# Designing a minibinder against a YjbQ family protein

The most distinctive residue at this site is a tryptophan on a loop, offering a broad aromatic ring for a binder to gather around. The target is a YjbQ family protein from Chloroflexota, and the binder is a helical miniprotein of 91 residues. All structures and outcomes here are computed predictions, plausible but untested by experiment.

Target sequence: MFKQIEIQTRTKVDLLDITAEIEQAIAEAPIEEGVCFLFCPHTTAGIVLNENWDPAVERDLAMVLERMVPPGLPYTHSEGNAPAHVKSVLVGSDHFILITRHQLQLGQWQGVFFAEFDGPRRRHIWLRVIAAGE

Starting binder: GVSREEFEEMLRQLRAAGKAIGDEFLEESPSMTDAEVAEGLRRLEEALAYMIDVVAVHAPEHGQEDTIASLRRKAPRVVRASEFEAELRRQ

Predicted starting complex, target first:
């Protein structure tokens, strides 16, 4: 199964919990066992698996990334959004999540976030599900 | 009603308590019988729902209905993940 999931980000930096959207997409082509592949094709955004129970975790992540990639470095990218490109590389653009018992197999406190670094924008991710081999 | 500061503290305490109960369940699960696991999952589900309901009463006054809705969606996922992980730890 292949799906494109549309995402509207809200602010320049936005860590948006998309776990529910991924679960809904998987429910449209249910498999009992397999792997969910996620890809972010945008060079100024990424995908992060992290705690979605306490929102302070996402706030701290955003704060730390800003300190690691501050706006004042001698960037040379002509569009002026080099920090967003760097943060995208740091968080990564692809993940593999197990499917067991028809569900995304996430940790007890884990969710899937779309990480926007150059928003607000209309974005998307690619989702591919492959059933487990016999 | 409660103040905005009191409401935010209730949320912090709710999240910390829920996490502690869920973490304790998993730590103890290897020594539990099937019946004890089932009861533990039921108690976890009830505790999360109760804590959310307590805070939910105050959410409209502070414009926090979305926060409550988010917690209500997350709590069943926590229980499901706890069940699966407890099963793995007991093998």
């Amino acid at each position: 199964m292949f799906k494109q999931i549309e995402i509207q980000t809200r602010t320049k930096v936005d860590l948006l919990d998309i776990t529910a959207e991924i679960e809904q997409a998987i429910a449209e082509a249910p498999i009992e066992e397999g792997v969910c592949f996620l890809f972010c094709p945008h060079t100024t955004a990424g995908i992060v698996l992290n705690e979605n129970w306490d929102p302070a975790v996402e706030r701290d992540l955003a704060m730390v990334l800003e300190r690691m990639v501050p706006p004042g470095l001698p960037y040379t990218h002509s569009e002026g959004n080099a920090p967003a490109h760097v943060k995208s590389v740091l968080v990564g653009s692809d993940h593999f999540i197990l499917i067991t018992r028809h569900q995304l197999q996430l940790g007890q406190w884990q969710g899937v976030f779309f990480a926007e670094f150059d928003g607000p924008r209309r974005r998307h991710i690619w989702l591919r599900v492959i059933a487990a081999g016999e | 009603g409660v103040s905005r500061e009191e409401f935010e503290e209730m949320l912090r305490q709710l999240r910390a308590a829920g996490k502690a109960i869920g973490d304790e369940f998993l730590e103890e699960s290897p020594s539990m019988t099937d019946a004890e696991v089932a009861e533990g999952l039921r108690r976890l589900e009830e505790a999360l729902a109760y804590m959310i309901d307590v805070v939910a009463v105050h959410a409209p006054e502070h414009g926090q209905e979305d926060t409550i809705a988010s917690l209500r969606r997350k709590a069943p996922r926590v229980v499901r993940a706890s069940e699966f992980e407890a099963e793995l730890r007991r093998q």

That tryptophan is the target's Trp53. The binder surrounds it with Arg15 from helix 1, Leu48 from helix 2, and Leu71, Lys74 and Val78 from helix 3. Helices 1 and 3 also meet the target loop carrying Gln108 and Trp109.

Every replacement is in the binder. Each step is made on, and compared with, the reference: the best design so far.

## 1. Ser31Arg and Asp66Glu

With Ser31Arg and Asp66Glu, the design ranks far worse than the start. Neither Ser31 in helix 1 nor Asp66 in helix 3 has a lasting target contact, yet the variant cannot be placed reliably. The contacts don't explain why.

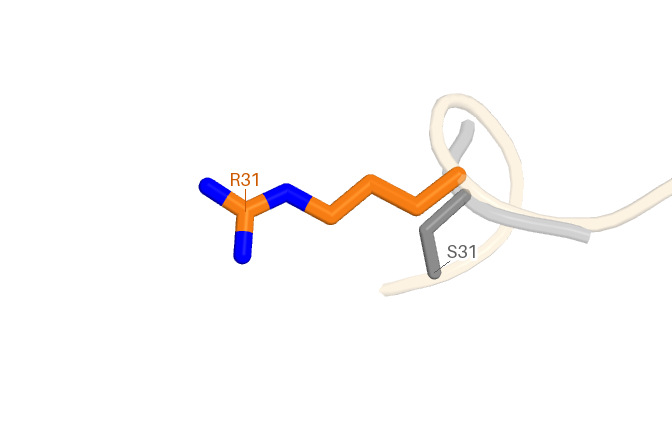
Ser31Arg overlaid on the reference pose, with the old side chain gray and the new one orange; target residues, blue in the close-ups, are too distant to appear here. Each close-up shows one of several predicted models, with close polar atoms joined by dashes; the discussion ignores those that don't recur across predictions.

## 2. Glu39Arg, Glu45Arg and Leu48Phe

Glu39Arg, Glu45Arg and Leu48Phe come out far behind in the prediction. Of these helix 2 positions, only Leu48 touches the target, at Trp53, and the variant's binding mode is uncertain. The charge reversals, the larger ring or their combination could be responsible.

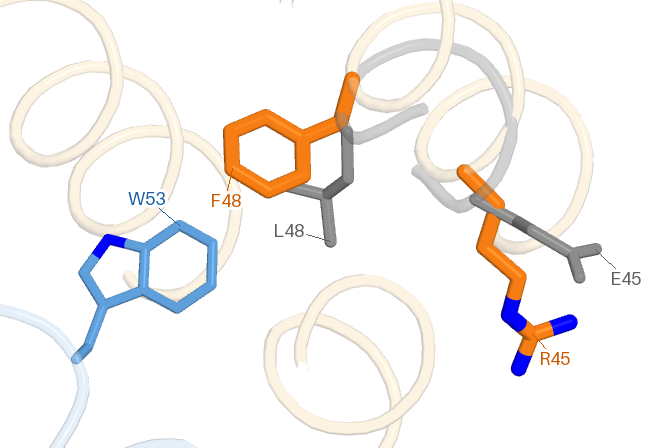
Leu48Phe and Glu45Arg overlaid on the reference pose, with target Trp53.

## 3. Ala49Asp, Asp66Glu and Leu88Gln

Ala49Asp, Asp66Glu and Leu88Gln sharply reduce predicted binding. The original residues, in helices 2 and 3, make no consistent target contact, and no dependable complex emerges. Asp66Glu recurs from step 1, which casts suspicion on it without isolating it.

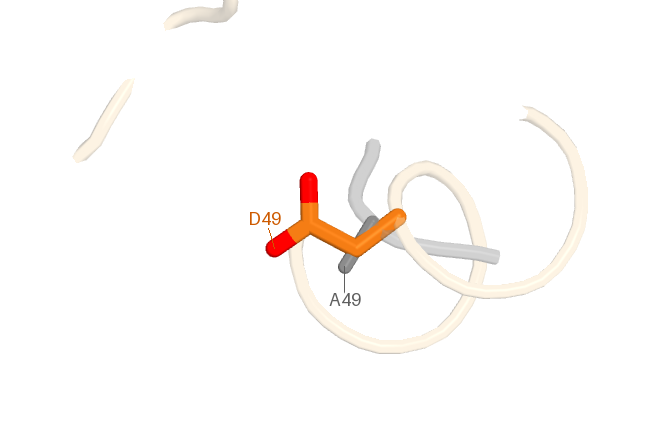
Ala49Asp overlaid on the reference pose, with no target residue in range.

## 4. Arg15Asp, Lys19Phe and Ala75Lys

For Arg15Asp, Lys19Phe and Ala75Lys, the predicted effect is strongly negative. In the reference, Arg15 hydrogen-bonds with target Trp53 and lies along Trp53, Asp54 and Pro55. Lys19 forms a salt bridge with target Glu51 and leans on Trp109, while Ala75 grazes Trp53.

The variant has no trustworthy pose. Removing positive charges beside an acidic loop is a plausible cause, and lysine at 75 may crowd the tryptophan.

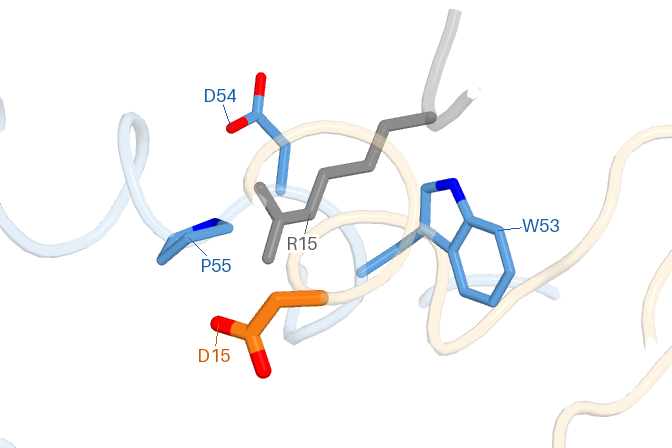
Arg15Asp overlaid on the reference pose, with target Trp53, Asp54 and Pro55.

## 5. Gly22Ala, Arg42Ala and Leu48Phe

Gly22Ala, Arg42Ala and Leu48Phe rank better, and all three enter the reference. In helix 1, Gly22's backbone hydrogen bond to target Gln108 gives way to Ala22 resting against Trp109. Phe48 meets Trp53 as leucine did, and position 42 stays off the interface. Binder Asp23 loses its hydrogen bond to Trp109, and binder Arg77 its contact with target Thr19.

Better nonpolar cover for the two tryptophans may outweigh those losses, and alanine also favors a helix more than glycine does. No single replacement can take the credit, but Phe48 is evidently acceptable in this company.

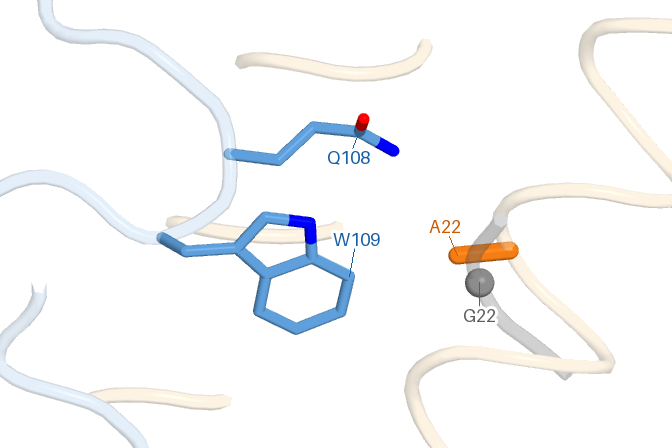
Gly22Ala with target Gln108 and Trp109.

## 6. Gly18Asp, Phe84Tyr and Glu87Lys

Gly18Asp, Phe84Tyr and Glu87Lys are predicted to diminish binding greatly. Beforehand, Gly18 in helix 1 skims target Trp109, while in helix 3 Phe84 sits against Gln105 and Glu87 pairs with Arg101. The new contacts are uncertain, but lysine could repel Arg101, and aspartate may fit poorly beside an aromatic ring.

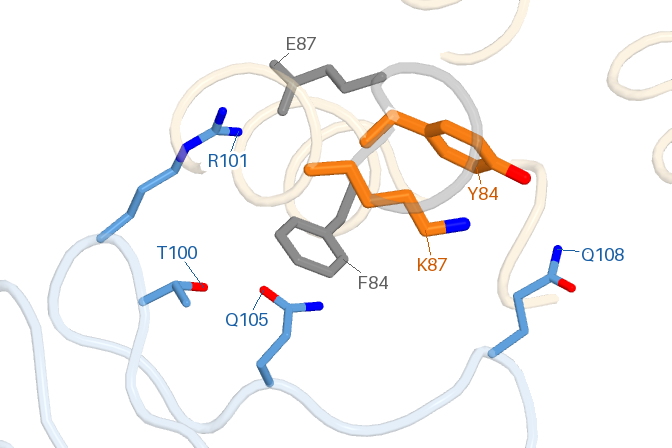
Phe84Tyr and Glu87Lys overlaid on the reference pose, with target Thr100, Arg101, Gln105 and Gln108.

## 7. Leu14Gln and Leu26Phe

The variant carrying Leu14Gln and Leu26Phe ranks far worse. These helix 1 leucines only brush target Trp53 and Gln108, respectively, so their contacts hardly account for the loss of a credible pose. A polar residue at 14 might disturb the binder's own packing.

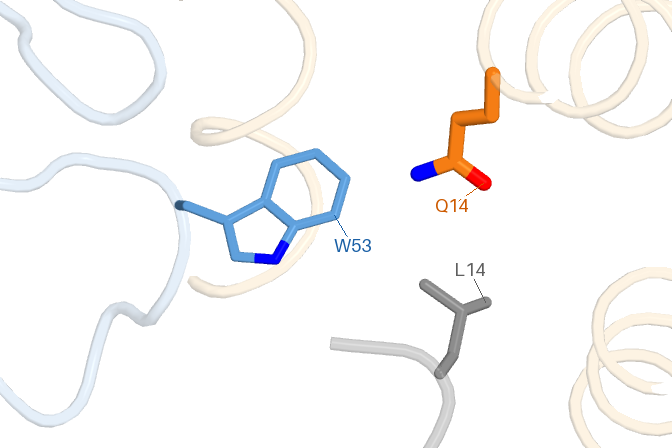
Leu14Gln overlaid on the reference pose, with target Trp53.

## 8. Arg15Asp and Val78Met

After Arg15Asp and Val78Met, predicted binding is much reduced. Asp15 gives up arginine's hydrogen bonds and packing, and puts a negative charge near target Glu51 and Asp54. Met78 keeps valine's partners: Trp53, Gln108 and Trp109.

Binder Phe48 gains contact with Trp109, but Lys19 leaves Trp53, and Lys74 and Arg80 lose salt bridges to target Asp17 and Glu23. Asp15 looks the likelier cause, since it adds repulsion to lost contacts.

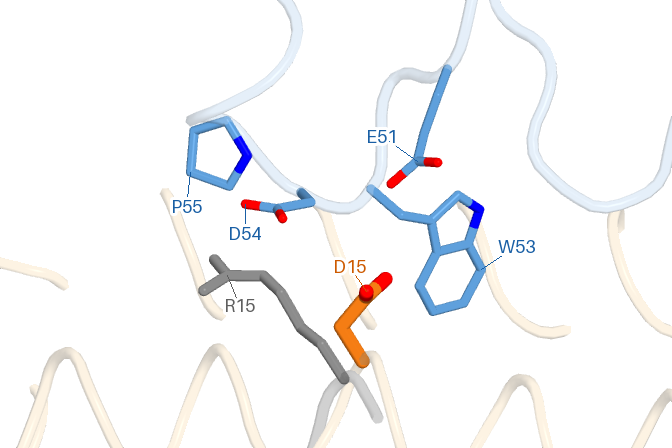
Arg15Asp with target Glu51, Trp53, Asp54 and Pro55.

## 9. Arg15Tyr, Ala75Gly and Arg77Glu

Arg15Tyr, Ala75Gly and Arg77Glu leave the design far behind in the prediction. Its placement is unreliable, so only the old contacts offer clues. Arg77 forms a salt bridge with target Glu23, which glutamate would tend to repel. Tyrosine lacks Arg15's charge beside the acidic loop, and glycine may loosen helix 3 near Trp53.

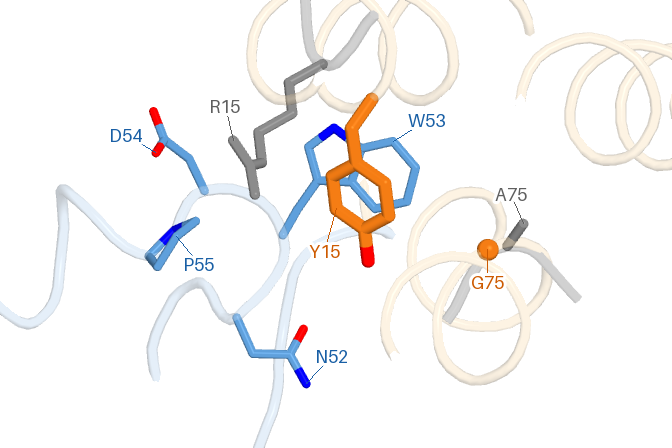
Arg15Tyr and Ala75Gly overlaid on the reference pose, with target Asn52, Trp53, Asp54 and Pro55.

## 10. Arg15Val, Asp23Leu and Glu87Asp

Arg15Val, Asp23Leu and Glu87Asp have a large negative predicted effect. No convincing complex results. Valine is probably too short to follow the Trp53 loop as arginine does, and aspartate may struggle to reach target Arg101. Asp23 has only a glancing contact with Gln108 to lose.

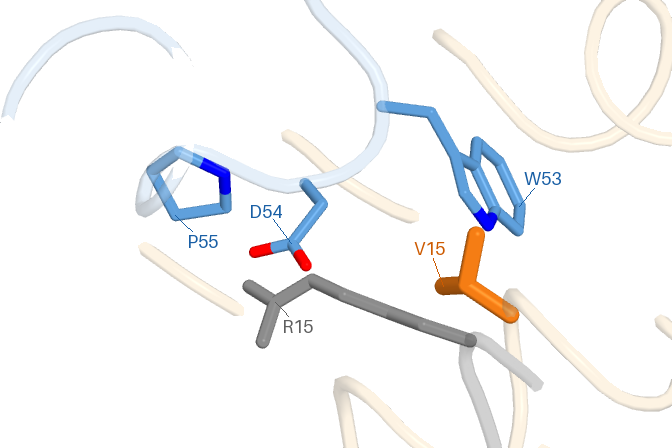
Arg15Val overlaid on the reference pose, with target Trp53, Asp54 and Pro55.

## 11. Arg15Asn and Leu26Met

Arg15Asn with Leu26Met ranks worse. Asn15 retains its backbone hydrogen bond and packing with target Trp53, but loses the bond to that residue's backbone and the contacts with Asp54 and Pro55. Met26, like leucine, just grazes Gln108. Binder Arg77 regains target Thr19, while Lys74 loses its salt bridge to Asp17. The shorter, neutral side chain at 15 seems the likeliest cost.

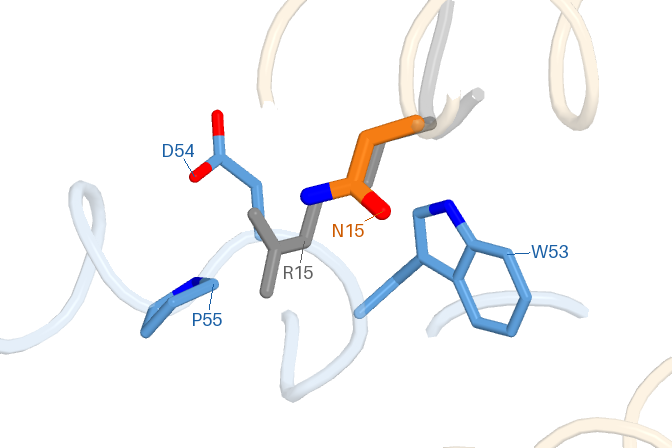
Arg15Asn with target Trp53, Asp54 and Pro55.

## 12. Leu26Gln and Glu83Ile

Leu26Gln and Glu83Ile reduce predicted binding. Before and after, position 26 hardly reaches target Gln108, and position 83 in helix 3 hardly reaches Arg101. The salt bridge from binder Arg80 to target Glu23 disappears, suggesting an indirect penalty.

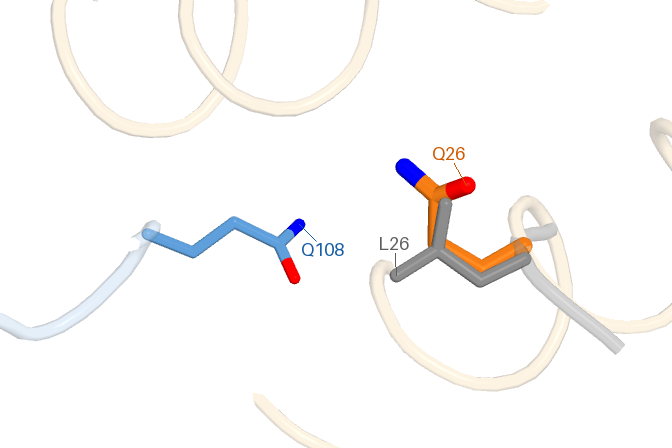
Leu26Gln with target Gln108.

## 13. Arg15Gln, Phe48Asp and Ser82Arg

Together, Arg15Gln, Phe48Asp and Ser82Arg rank far worse. All three positions work at the interface: Arg15 and Phe48 hold target Trp53, and Ser82 in helix 3 hydrogen-bonds to Gln108. The resulting pose is unresolved, but a carboxylate against the tryptophan is probably costly, and arginine may not fit serine's space.

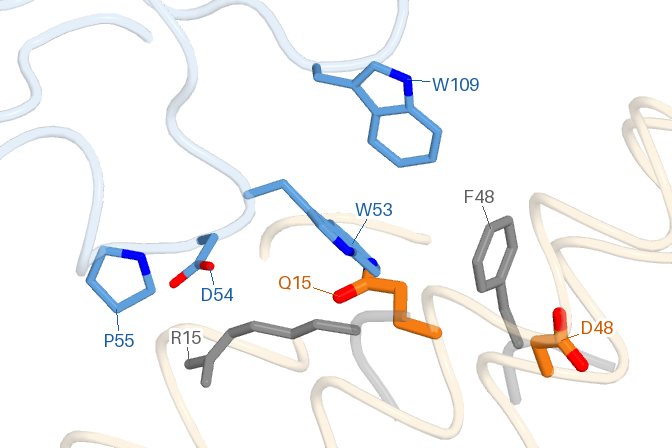
Arg15Gln and Phe48Asp overlaid on the reference pose, with target Trp53, Asp54, Pro55 and Trp109.

## 14. Glu45Arg and Pro76Glu

Glu45Arg and Pro76Glu come out ahead in the prediction and are carried forward. Neither position engages the target steadily, before or after. New packing appears elsewhere, with binder Leu14, Arg77 and Ala81 meeting target Trp53, Thr19 and Gly107, respectively.

Proline cannot donate a backbone hydrogen bond, so removing it may let helix 3 settle better, though Arg45 could contribute too. With Arg45 and Phe48 both accepted, Glu39Arg becomes the main suspect in step 2, albeit in a different background.

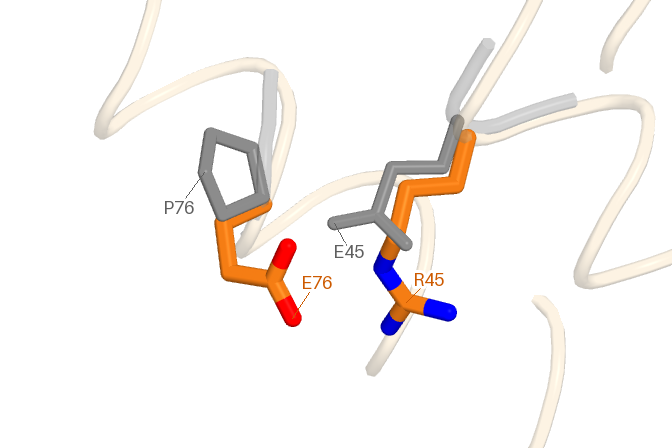
Glu45Arg and Pro76Glu, with no target residue near enough to draw.

## 15. Arg15Leu, Gly18Ile and Arg80Gly

Arg15Leu, Gly18Ile and Arg80Gly are predicted to diminish binding severely. Leu15 keeps only the Trp53 contacts that asparagine kept, and Ile18 now presses on that ring too. Gly80 loses both the salt bridge to target Glu23 and the hydrogen bond and packing with Gln103.

Binder Asp23 and Phe84 pick up target Trp109 and Thr100, but Leu14 and Lys19 come off Trp53, and Ala81 off Gly107. The gains apparently cannot make up for two missing arginines.

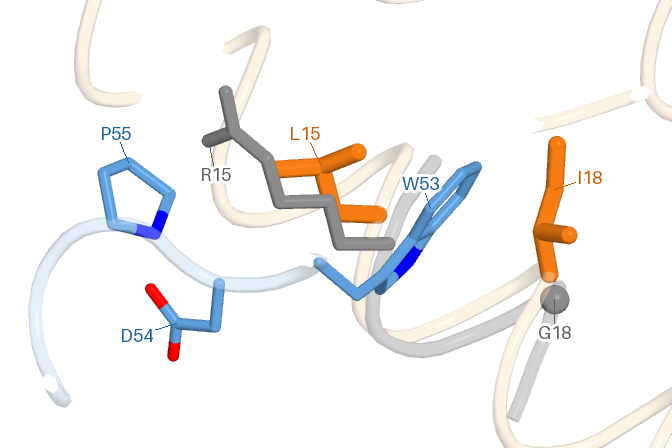
Arg15Leu and Gly18Ile with target Trp53, Asp54 and Pro55.

## 16. Val78Met and Ser82Leu

With Val78Met and Ser82Leu, the predicted effect is negative. Met78 keeps target Gln108 and Trp109 but loses Trp53, while Leu82 forfeits serine's hydrogen bond to Gln108. Methionine does reach Trp53 in step 8, so its fit seems to depend on context, and either loss could matter here.

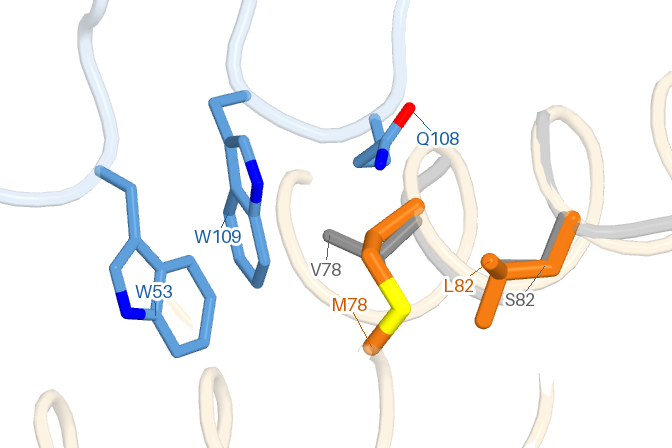
Val78Met and Ser82Leu with target Trp53, Gln108 and Trp109.

## 17. Leu14Tyr, Gly18Glu and Ala75Ser

Leu14Tyr, Gly18Glu and Ala75Ser rank far worse. In the reference, Leu14 lies against target Trp53, Gly18 skims both tryptophans, and Ala75 brushes Trp53. The variant finds no reliable placement, perhaps because larger, more polar side chains suit this aromatic patch poorly.

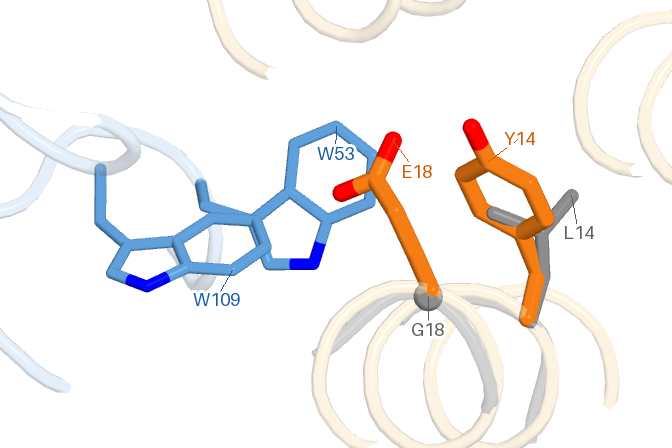
Gly18Glu and Leu14Tyr overlaid on the reference pose, with target Trp53 and Trp109.

## What this target wants from a binder

The best design comes from step 14 and carries Gly22Ala, Arg42Ala, Glu45Arg, Leu48Phe and Pro76Glu. It ranks far better than the start, and its interface is predicted with confidence.

Final binder: GVSREEFEEMLRQLRAAGKAIADEFLEESPSMTDAEVAEGLARLREAFAYMIDVVAVHAPEHGQEDTIASLRRKAERVVRASEFEAELRRQ

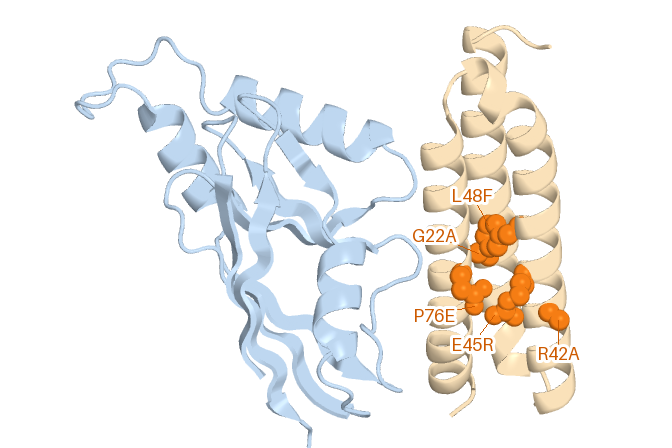
The final complex, with the target pale blue, the binder pale orange and side chains that differ from the start as orange spheres.

The predictions favor nonpolar cover for the target's two tryptophans. Binder Leu14, Phe48, Leu71 and Val78 surround Trp53, helped by Lys19 and Lys74, while Ala22, Lys19 and Val78 meet Trp109.

Around that core, they favor long side chains of complementary charge. Binder Arg15 runs along the acidic Trp53 loop, and every variant replacing it falls behind, though always alongside other changes. Binder Lys19 pairs with target Glu51, Arg77 and Arg80 with Glu23, and Glu87 with Arg101. Small, polar Ser82 supplies a hydrogen bond to target Gln108.

The predictions argue against acidic residues at binder positions 15, 18 and 48, bulk at 18, 75 and 82, and reversed charges at the salt bridges. Positions away from the target count too, and a helix 3 without proline at 76 may help present the whole binding face.